Nanobody design against the HTH-type transcriptional repressor NsrR

Target, NsrR from Enterobacterales: MQLTSFTDYGLRALIYMASLPPDKMTSISEVTEVYGVSRNHMVKIINQLSRVGFVTAVRGKNGGIRLGKPAETIRLGDVVRALEPLSLVNCNSTFCHITPACRLKQVLQQGVQNFLEELDSHTLADMVEDNPSLYKLLLVE

Starting nanobody, numbered sequentially: QVQLQESGGGLVQPGGSLRLSCAASGTAVSKTYLGWYRQAPGKERELVASIRVKGRTYYAESVEGRFTISRDNVKNTLYLQMNSLKPEDTAMYYCRDYISDSWGQGTQVTVSS

Predicted complex (target, then binder):
Amino acid sequence: MQLTSFTDYGLRALIYMASLPPDKMTSISEVTEVYGVSRNHMVKIINQLSRVGFVTAVRGKNGGIRLGKPAETIRLGDVVRALEPLSLVNCNSTFCHITPACRLKQVLQQGVQNFLEELDSHTLADMVEDNPSLYKLLLVE
Amino acid sequence: QVQLQESGGGLVQPGGSLRLSCAASGTAVSKTYLGWYRQAPGKERELVASIRVKGRTYYAESVEGRFTISRDNVKNTLYLQMNSLKPEDTAMYYCRDYISDSWGQGTQVTVSS
Repeated sequence: MQLTSFTDYGLRALIYMASLPPDKMTSISEVTEVYGVSRNHMVKIINQLSRVGFVTAVRGKNGGIRLGKPAETIRLGDVVRALEPLSLVNCNSTFCHITPACRLKQVLQQGVQNFLEELDSHTLADMVEDNPSLYKLLLVE
Repeated sequence: QVQLQESGGGLVQPGGSLRLSCAASGTAVSKTYLGWYRQAPGKERELVASIRVKGRTYYAESVEGRFTISRDNVKNTLYLQMNSLKPEDTAMYYCRDYISDSWGQGTQVTVSS
């Protein structure tokens, strides 16, 4: 199972912003250079993160993007819920009359919930605070 | 409600030392993200040092090696130890709780001969 690239790079963008000094702005261009992702893809990701309040965009000469709230208050599960489609089973086909009574669907839904609950126990700050090799990698390039 | 109160500023000669204190209420210093800022006359407020919940610190280049941020969980107080002070360190110094976005009223530090 893989997260979509949208969610993956959304998490990475937030981790990069969390690794910067407090109040330091960055740009979509800088984030795309760090991760080697297309600008158009990153723009869509940043727009969604801004819509849900994880990113603040400031226009103007000294503007840019930064976290919309402290990384210590951002749960990883909330980021994934905002970015990732979390349906594992499509049951709108001819076979869906079996699925509402189907134990498989219930087990898979419980699996998704357990995954999100694990992520809810971690903050964005946890990803950067005790990770000196991450800071070296991001600062080197 | 988070309240922050700075103290320990004053007049000091170049090369001297001061320790600033920031007494906190409404939050535990061990459970929040804290920083020291300074503002010289006619300048914008700038970050001096910060300390995250698990203790990771950051220092501005202009103060690295001379200033040390720390906290005392028993006294619920944030500190800034300032050594080898220079005239360019003259400013009003503020503490900030980044999670609640609360600021203290500031304490003046003046470094002059």

All structures and binding effects described here were predicted by computation, and none was measured experimentally.

Candidate 1. R52A/R56F changed CDR2 of the starting nanobody, the initial reference. R52 had formed a salt bridge with target E72 and rested against E129, while R56 had hydrogen-bonded to and lain against target Y135. The candidate ranked far lower, with no reliably modelled complex. Losing positive charge beside acidic residues was a plausible cause, though the mutations were not separated.

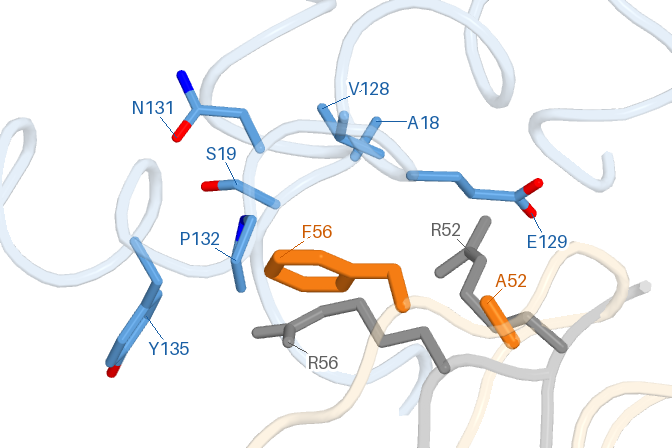
R52A/R56F near target A18, E129 and Y135, with old side chains gray, new ones orange and target residues blue. Only one of the repeated predictions is pictured each time, with dashes for its possible hydrogen bonds; the description keeps to bonds found in a majority of the models.

Candidate 2. Y33H/V53I altered CDR1 residue Y33, which had touched target P22 and E72, and CDR2 residue V53, whose backbone had hydrogen-bonded to target E129. This was a better predicted binder and became the reference. H33 hydrogen-bonded to E72, and the longer I53 lay against that glutamate in place of the E129 bond. Either new contact could have helped.

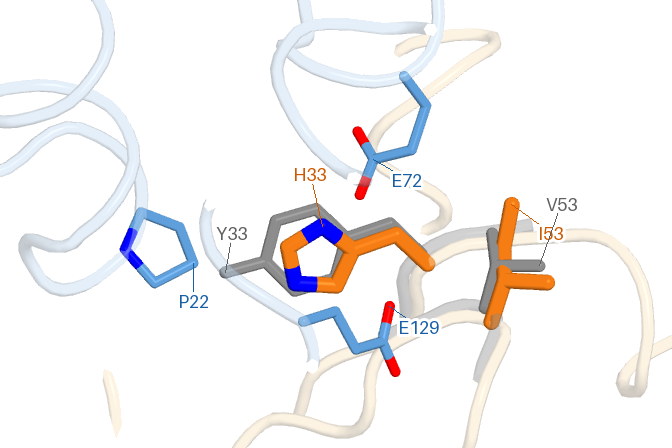
Y33H/V53I with target P22, E72 and E129.

Candidate 3. H33D/K54E replaced the histidine bonded to target E72 and a CDR2 lysine that met target E129 through packing and a backbone hydrogen bond. The pair ranked much worse than the reference. No dependable pose emerged, probably because the new carboxylates faced an already acidic surface.

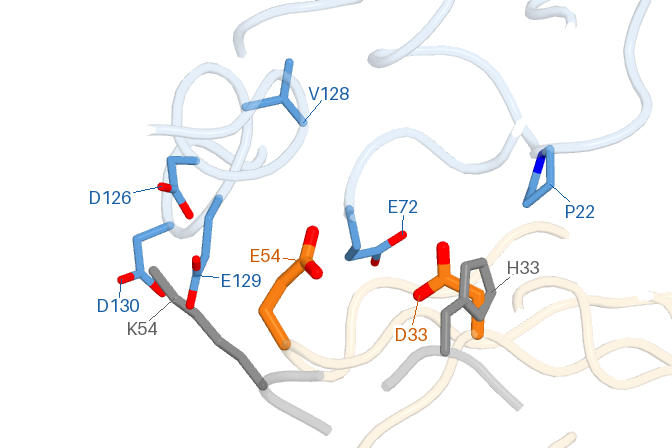
H33D/K54E with target E72, D126, E129 and D130.

Candidate 4. R52N/Y58F fell within CDR2. In the reference, R52 hydrogen-bonded to the backbone of target A18 besides contacting E72 and E129, and Y58 lay against target P21. The result was a far poorer predicted binder whose placement was uncertain. Phenylalanine kept the ring, so suspicion fell mainly on asparagine, which lacks arginine's reach and charge.

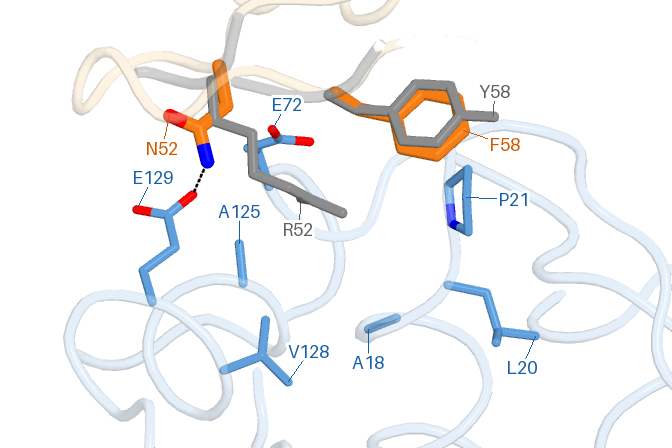
R52N/Y58F with target A18, P21, E72 and E129.

Candidate 5. G55Y/R96H changed a CDR2 glycine, backbone-bonded to target E129, and the CDR3 arginine that formed a salt bridge with target D23. It ranked far lower and could not be placed with confidence. A short, mostly neutral histidine would replace that bridge poorly, although the bulky tyrosine may also have contributed.

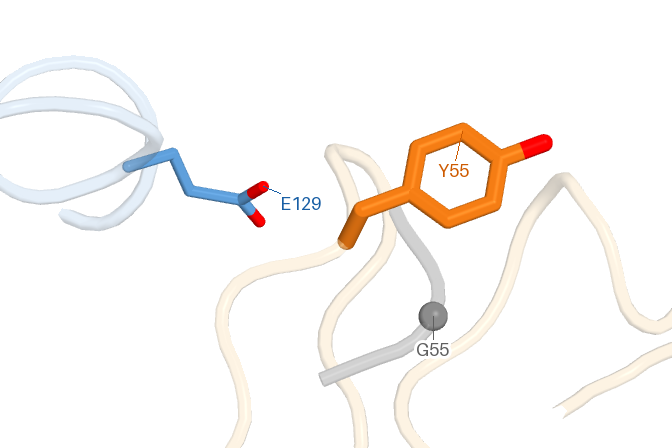
G55Y beside target E129.

Candidate 6. Y58Q/R96G removed the binder's ring against target P21 and its salt bridge to D23. Far below the reference in rank, it gave no trustworthy complex. Both mutations gave up contacts with the same target loop, and either loss might have been enough.

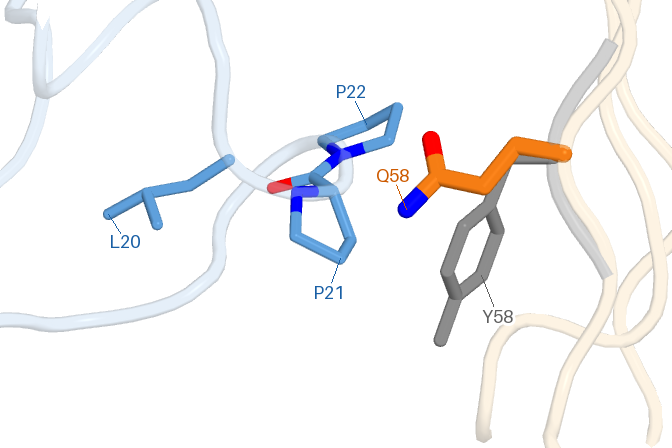
Y58Q, overlaid on the earlier design's pose, with target L20, P21 and P22.

Candidate 7. R52H alone replaced the arginine contacting target A18, E72 and E129. This single mutation made a much poorer predicted binder, with its pose unresolved. Histidine can donate hydrogen bonds, but the position appeared to need arginine's length, its charge or both.

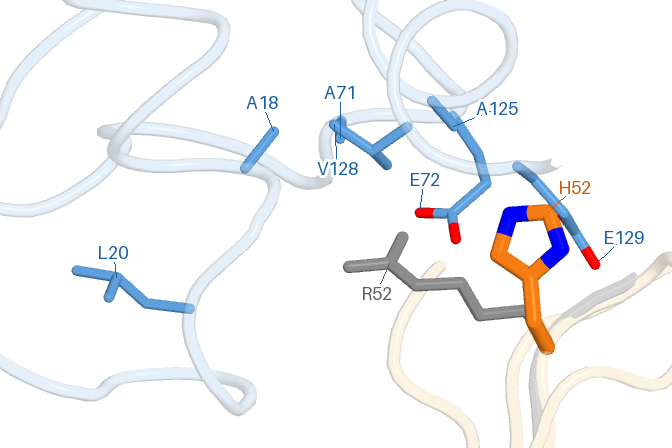
R52H, overlaid on the earlier design's pose, with target A18, E72 and E129.

Candidate 8. R52I/G55L put aliphatic side chains in place of that arginine and of the glycine bonded to target E129. The candidate ranked far worse, and no reliable binding mode was found. Isoleucine's side chain can form neither hydrogen bonds nor salt bridges, so the loss of R52 could explain the result without implicating L55.

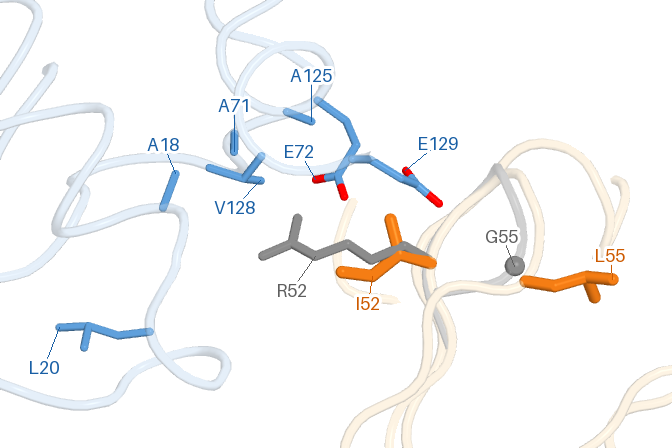
R52I/G55L, overlaid on the earlier design's pose, with target A18, E72 and E129.

Candidate 9. Y58I/R96K exchanged the binder's tyrosine at target P21 and its arginine at D23. It was a far poorer predicted binder, lacking a credible pose. Lysine kept the charge, so arginine's longer reach and forked tip may have mattered, or the loss of the ring at 58 may have been responsible.

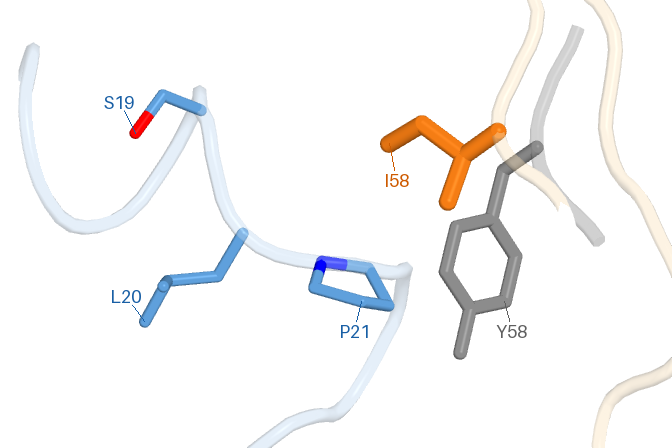
Y58I with target S19, L20 and P21.

Candidate 10. R96V changed only the binder's salt-bridge partner for target D23. It ranked much lower, and the complex could not be modelled reliably. Valine cannot pair with aspartate, and the result suggested that losing R96 could also account for candidates 5, 6 and 9.

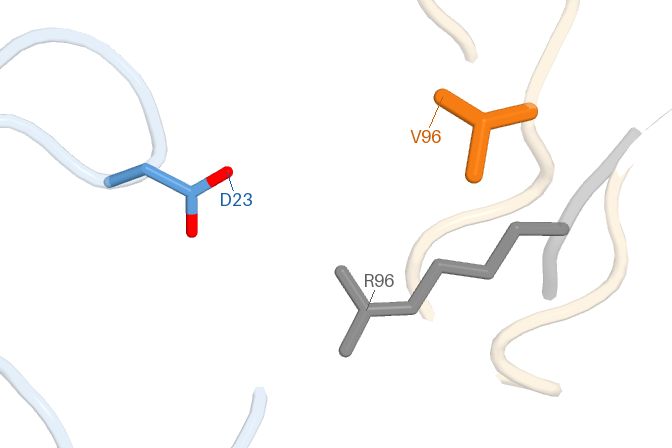
R96V beside target D23.

Candidate 11. S50E mutated a CDR2 serine that only grazed target P22. The candidate ranked far worse and had no well-defined pose. The faint original contact did not explain so large an effect, but a longer, charged side chain may have been hard to bury beside the proline.

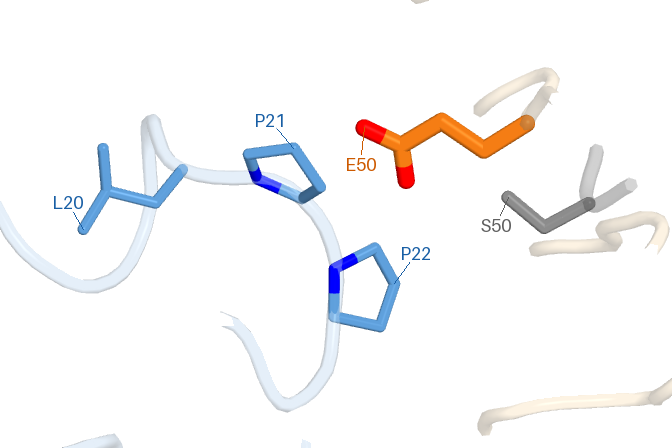
S50E with target L20, P21 and P22.

Candidate 12. S50Y placed an aromatic ring at the same site, on the edge of contact with target P22. A much poorer predicted binder resulted, again without a dependable complex. Since charged and neutral replacements fared alike, lack of room was the simplest inference.

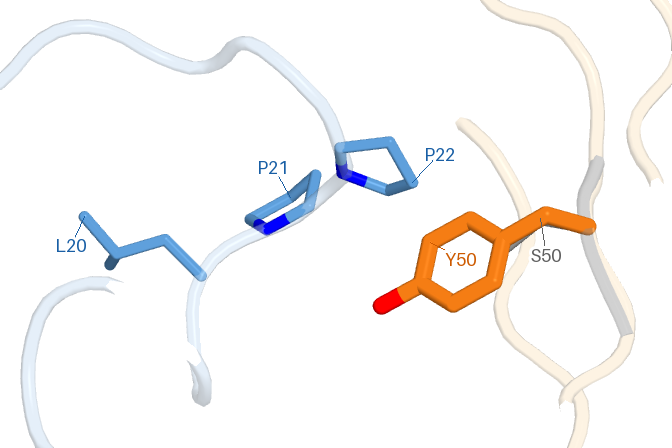
S50Y, overlaid on the earlier design's pose, with target L20, P21 and P22.

Candidate 13. R56M replaced a CDR2 arginine that, in the reference, simply leaned on target E129. The candidate ranked higher and was adopted as the reference. M56 lay against target V128, E129 and Y135, with a backbone hydrogen bond to E129, and binder K54 regained a salt bridge with target D126 seen in the starting design. A flexible, nonpolar side chain probably suited the valine and tyrosine better than a charged one.

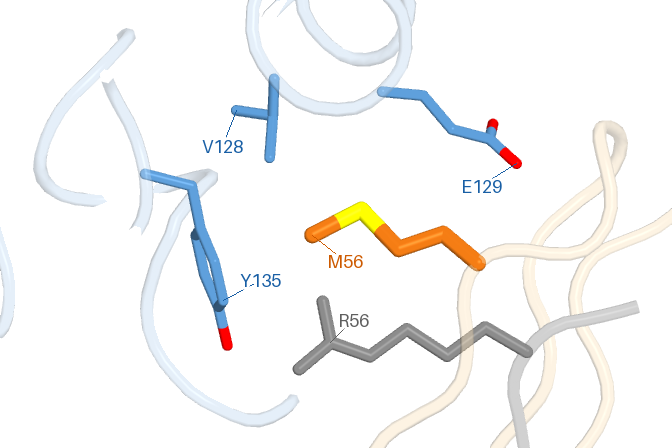
R56M with target V128, E129 and Y135.

Candidate 14. S50W/I53H changed the serine skimming target P22 and the isoleucine resting on target E72. It ranked far below the new reference, with no convincing placement. Tryptophan fitted the pattern of suspected crowding at position 50, which left the effect of H53 unknown.

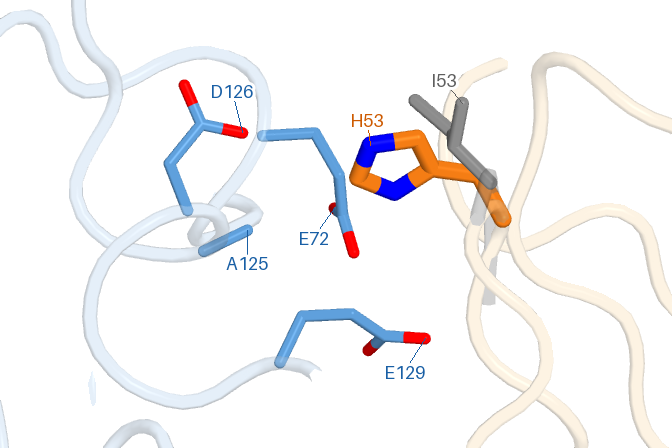
I53H with target E72, A125, D126 and E129.

Candidate 15. G55E added an acidic side chain to the glycine whose backbone bonded to target E129. The rank was essentially unchanged, and the reference was retained. E55 kept the hydrogen bond, while binder Y98 picked up a contact with target P70. A main-chain bond needs no particular side chain, which probably explained the tolerance.

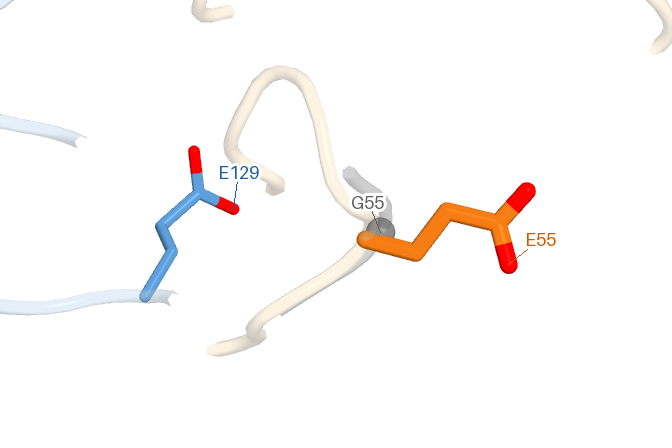
G55E beside target E129.

Candidate 16. Y58W/Y98V replaced the CDR2 tyrosine against target P21 and the CDR3 tyrosine against P22. This better predicted binder became the reference. W58 and V98 kept their respective proline contacts. Elsewhere, binder H33 reached target P22 and R52 hydrogen-bonded to the backbone of target L20, while framework residue Y37 lost its hydrogen bond to target D23. A broader ring at 58 and a smaller residue at 98 may have seated the loop better, but neither was tested alone.

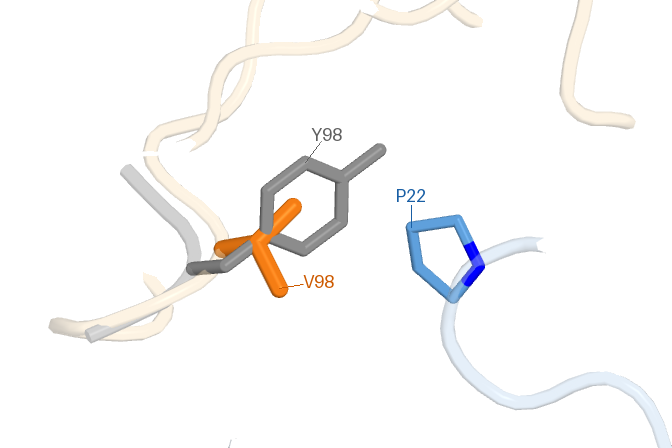
Y98V beside target P22.

Candidate 16 was the best design overall, carrying Y33H/V53I/R56M/Y58W/Y98V. It ranked far higher than the starting nanobody, and its interface was predicted with confidence.

Final sequence: QVQLQESGGGLVQPGGSLRLSCAASGTAVSKTHLGWYRQAPGKERELVASIRIKGMTWYAESVEGRFTISRDNVKNTLYLQMNSLKPEDTAMYYCRDVISDSWGQGTQVTVSS

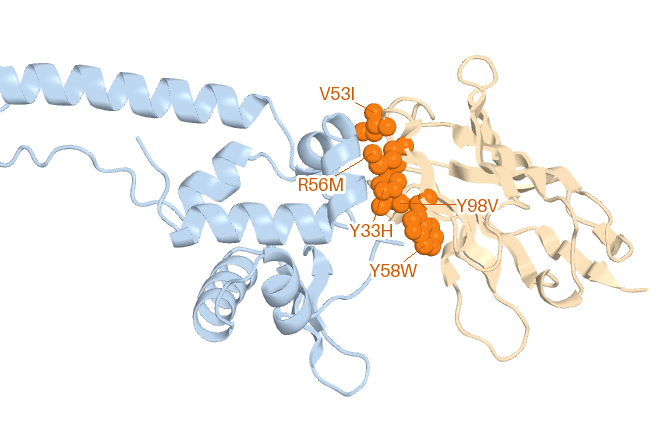
The final complex, with the target pale blue, the binder pale orange and side chains that differ from the start as orange spheres.

For this target, the predictions favored arginine at binder positions 52 and 96, since every candidate that replaced either ranked far lower. R96 paired with target D23. In the final model, R52 hydrogen-bonded to the backbones of target A18 and L20 and lay against E129, but no longer bridged to E72, so its reach and hydrogen bonding may matter as much as its charge.

Along the target's acidic helical surface, the preferred design used K54 for salt bridges to D126 and D130, and the backbone of binder residues 53 to 56 for hydrogen bonds to E129. Target E72 was met by a hydrogen-bonding H33 and by aliphatic I53 and I99. Nonpolar contacts were favored elsewhere: flexible M56 against target V128 and Y135, aromatic W58 against P21, and L47 and V98 around P22. Among the retained mutations, only R56M was shown to help on its own.

The predictions argued against enlarging binder S50, giving up either key arginine, or making positions 33 and 54 acidic together. Glutamate at binder position 55 was tolerated but brought no predicted gain.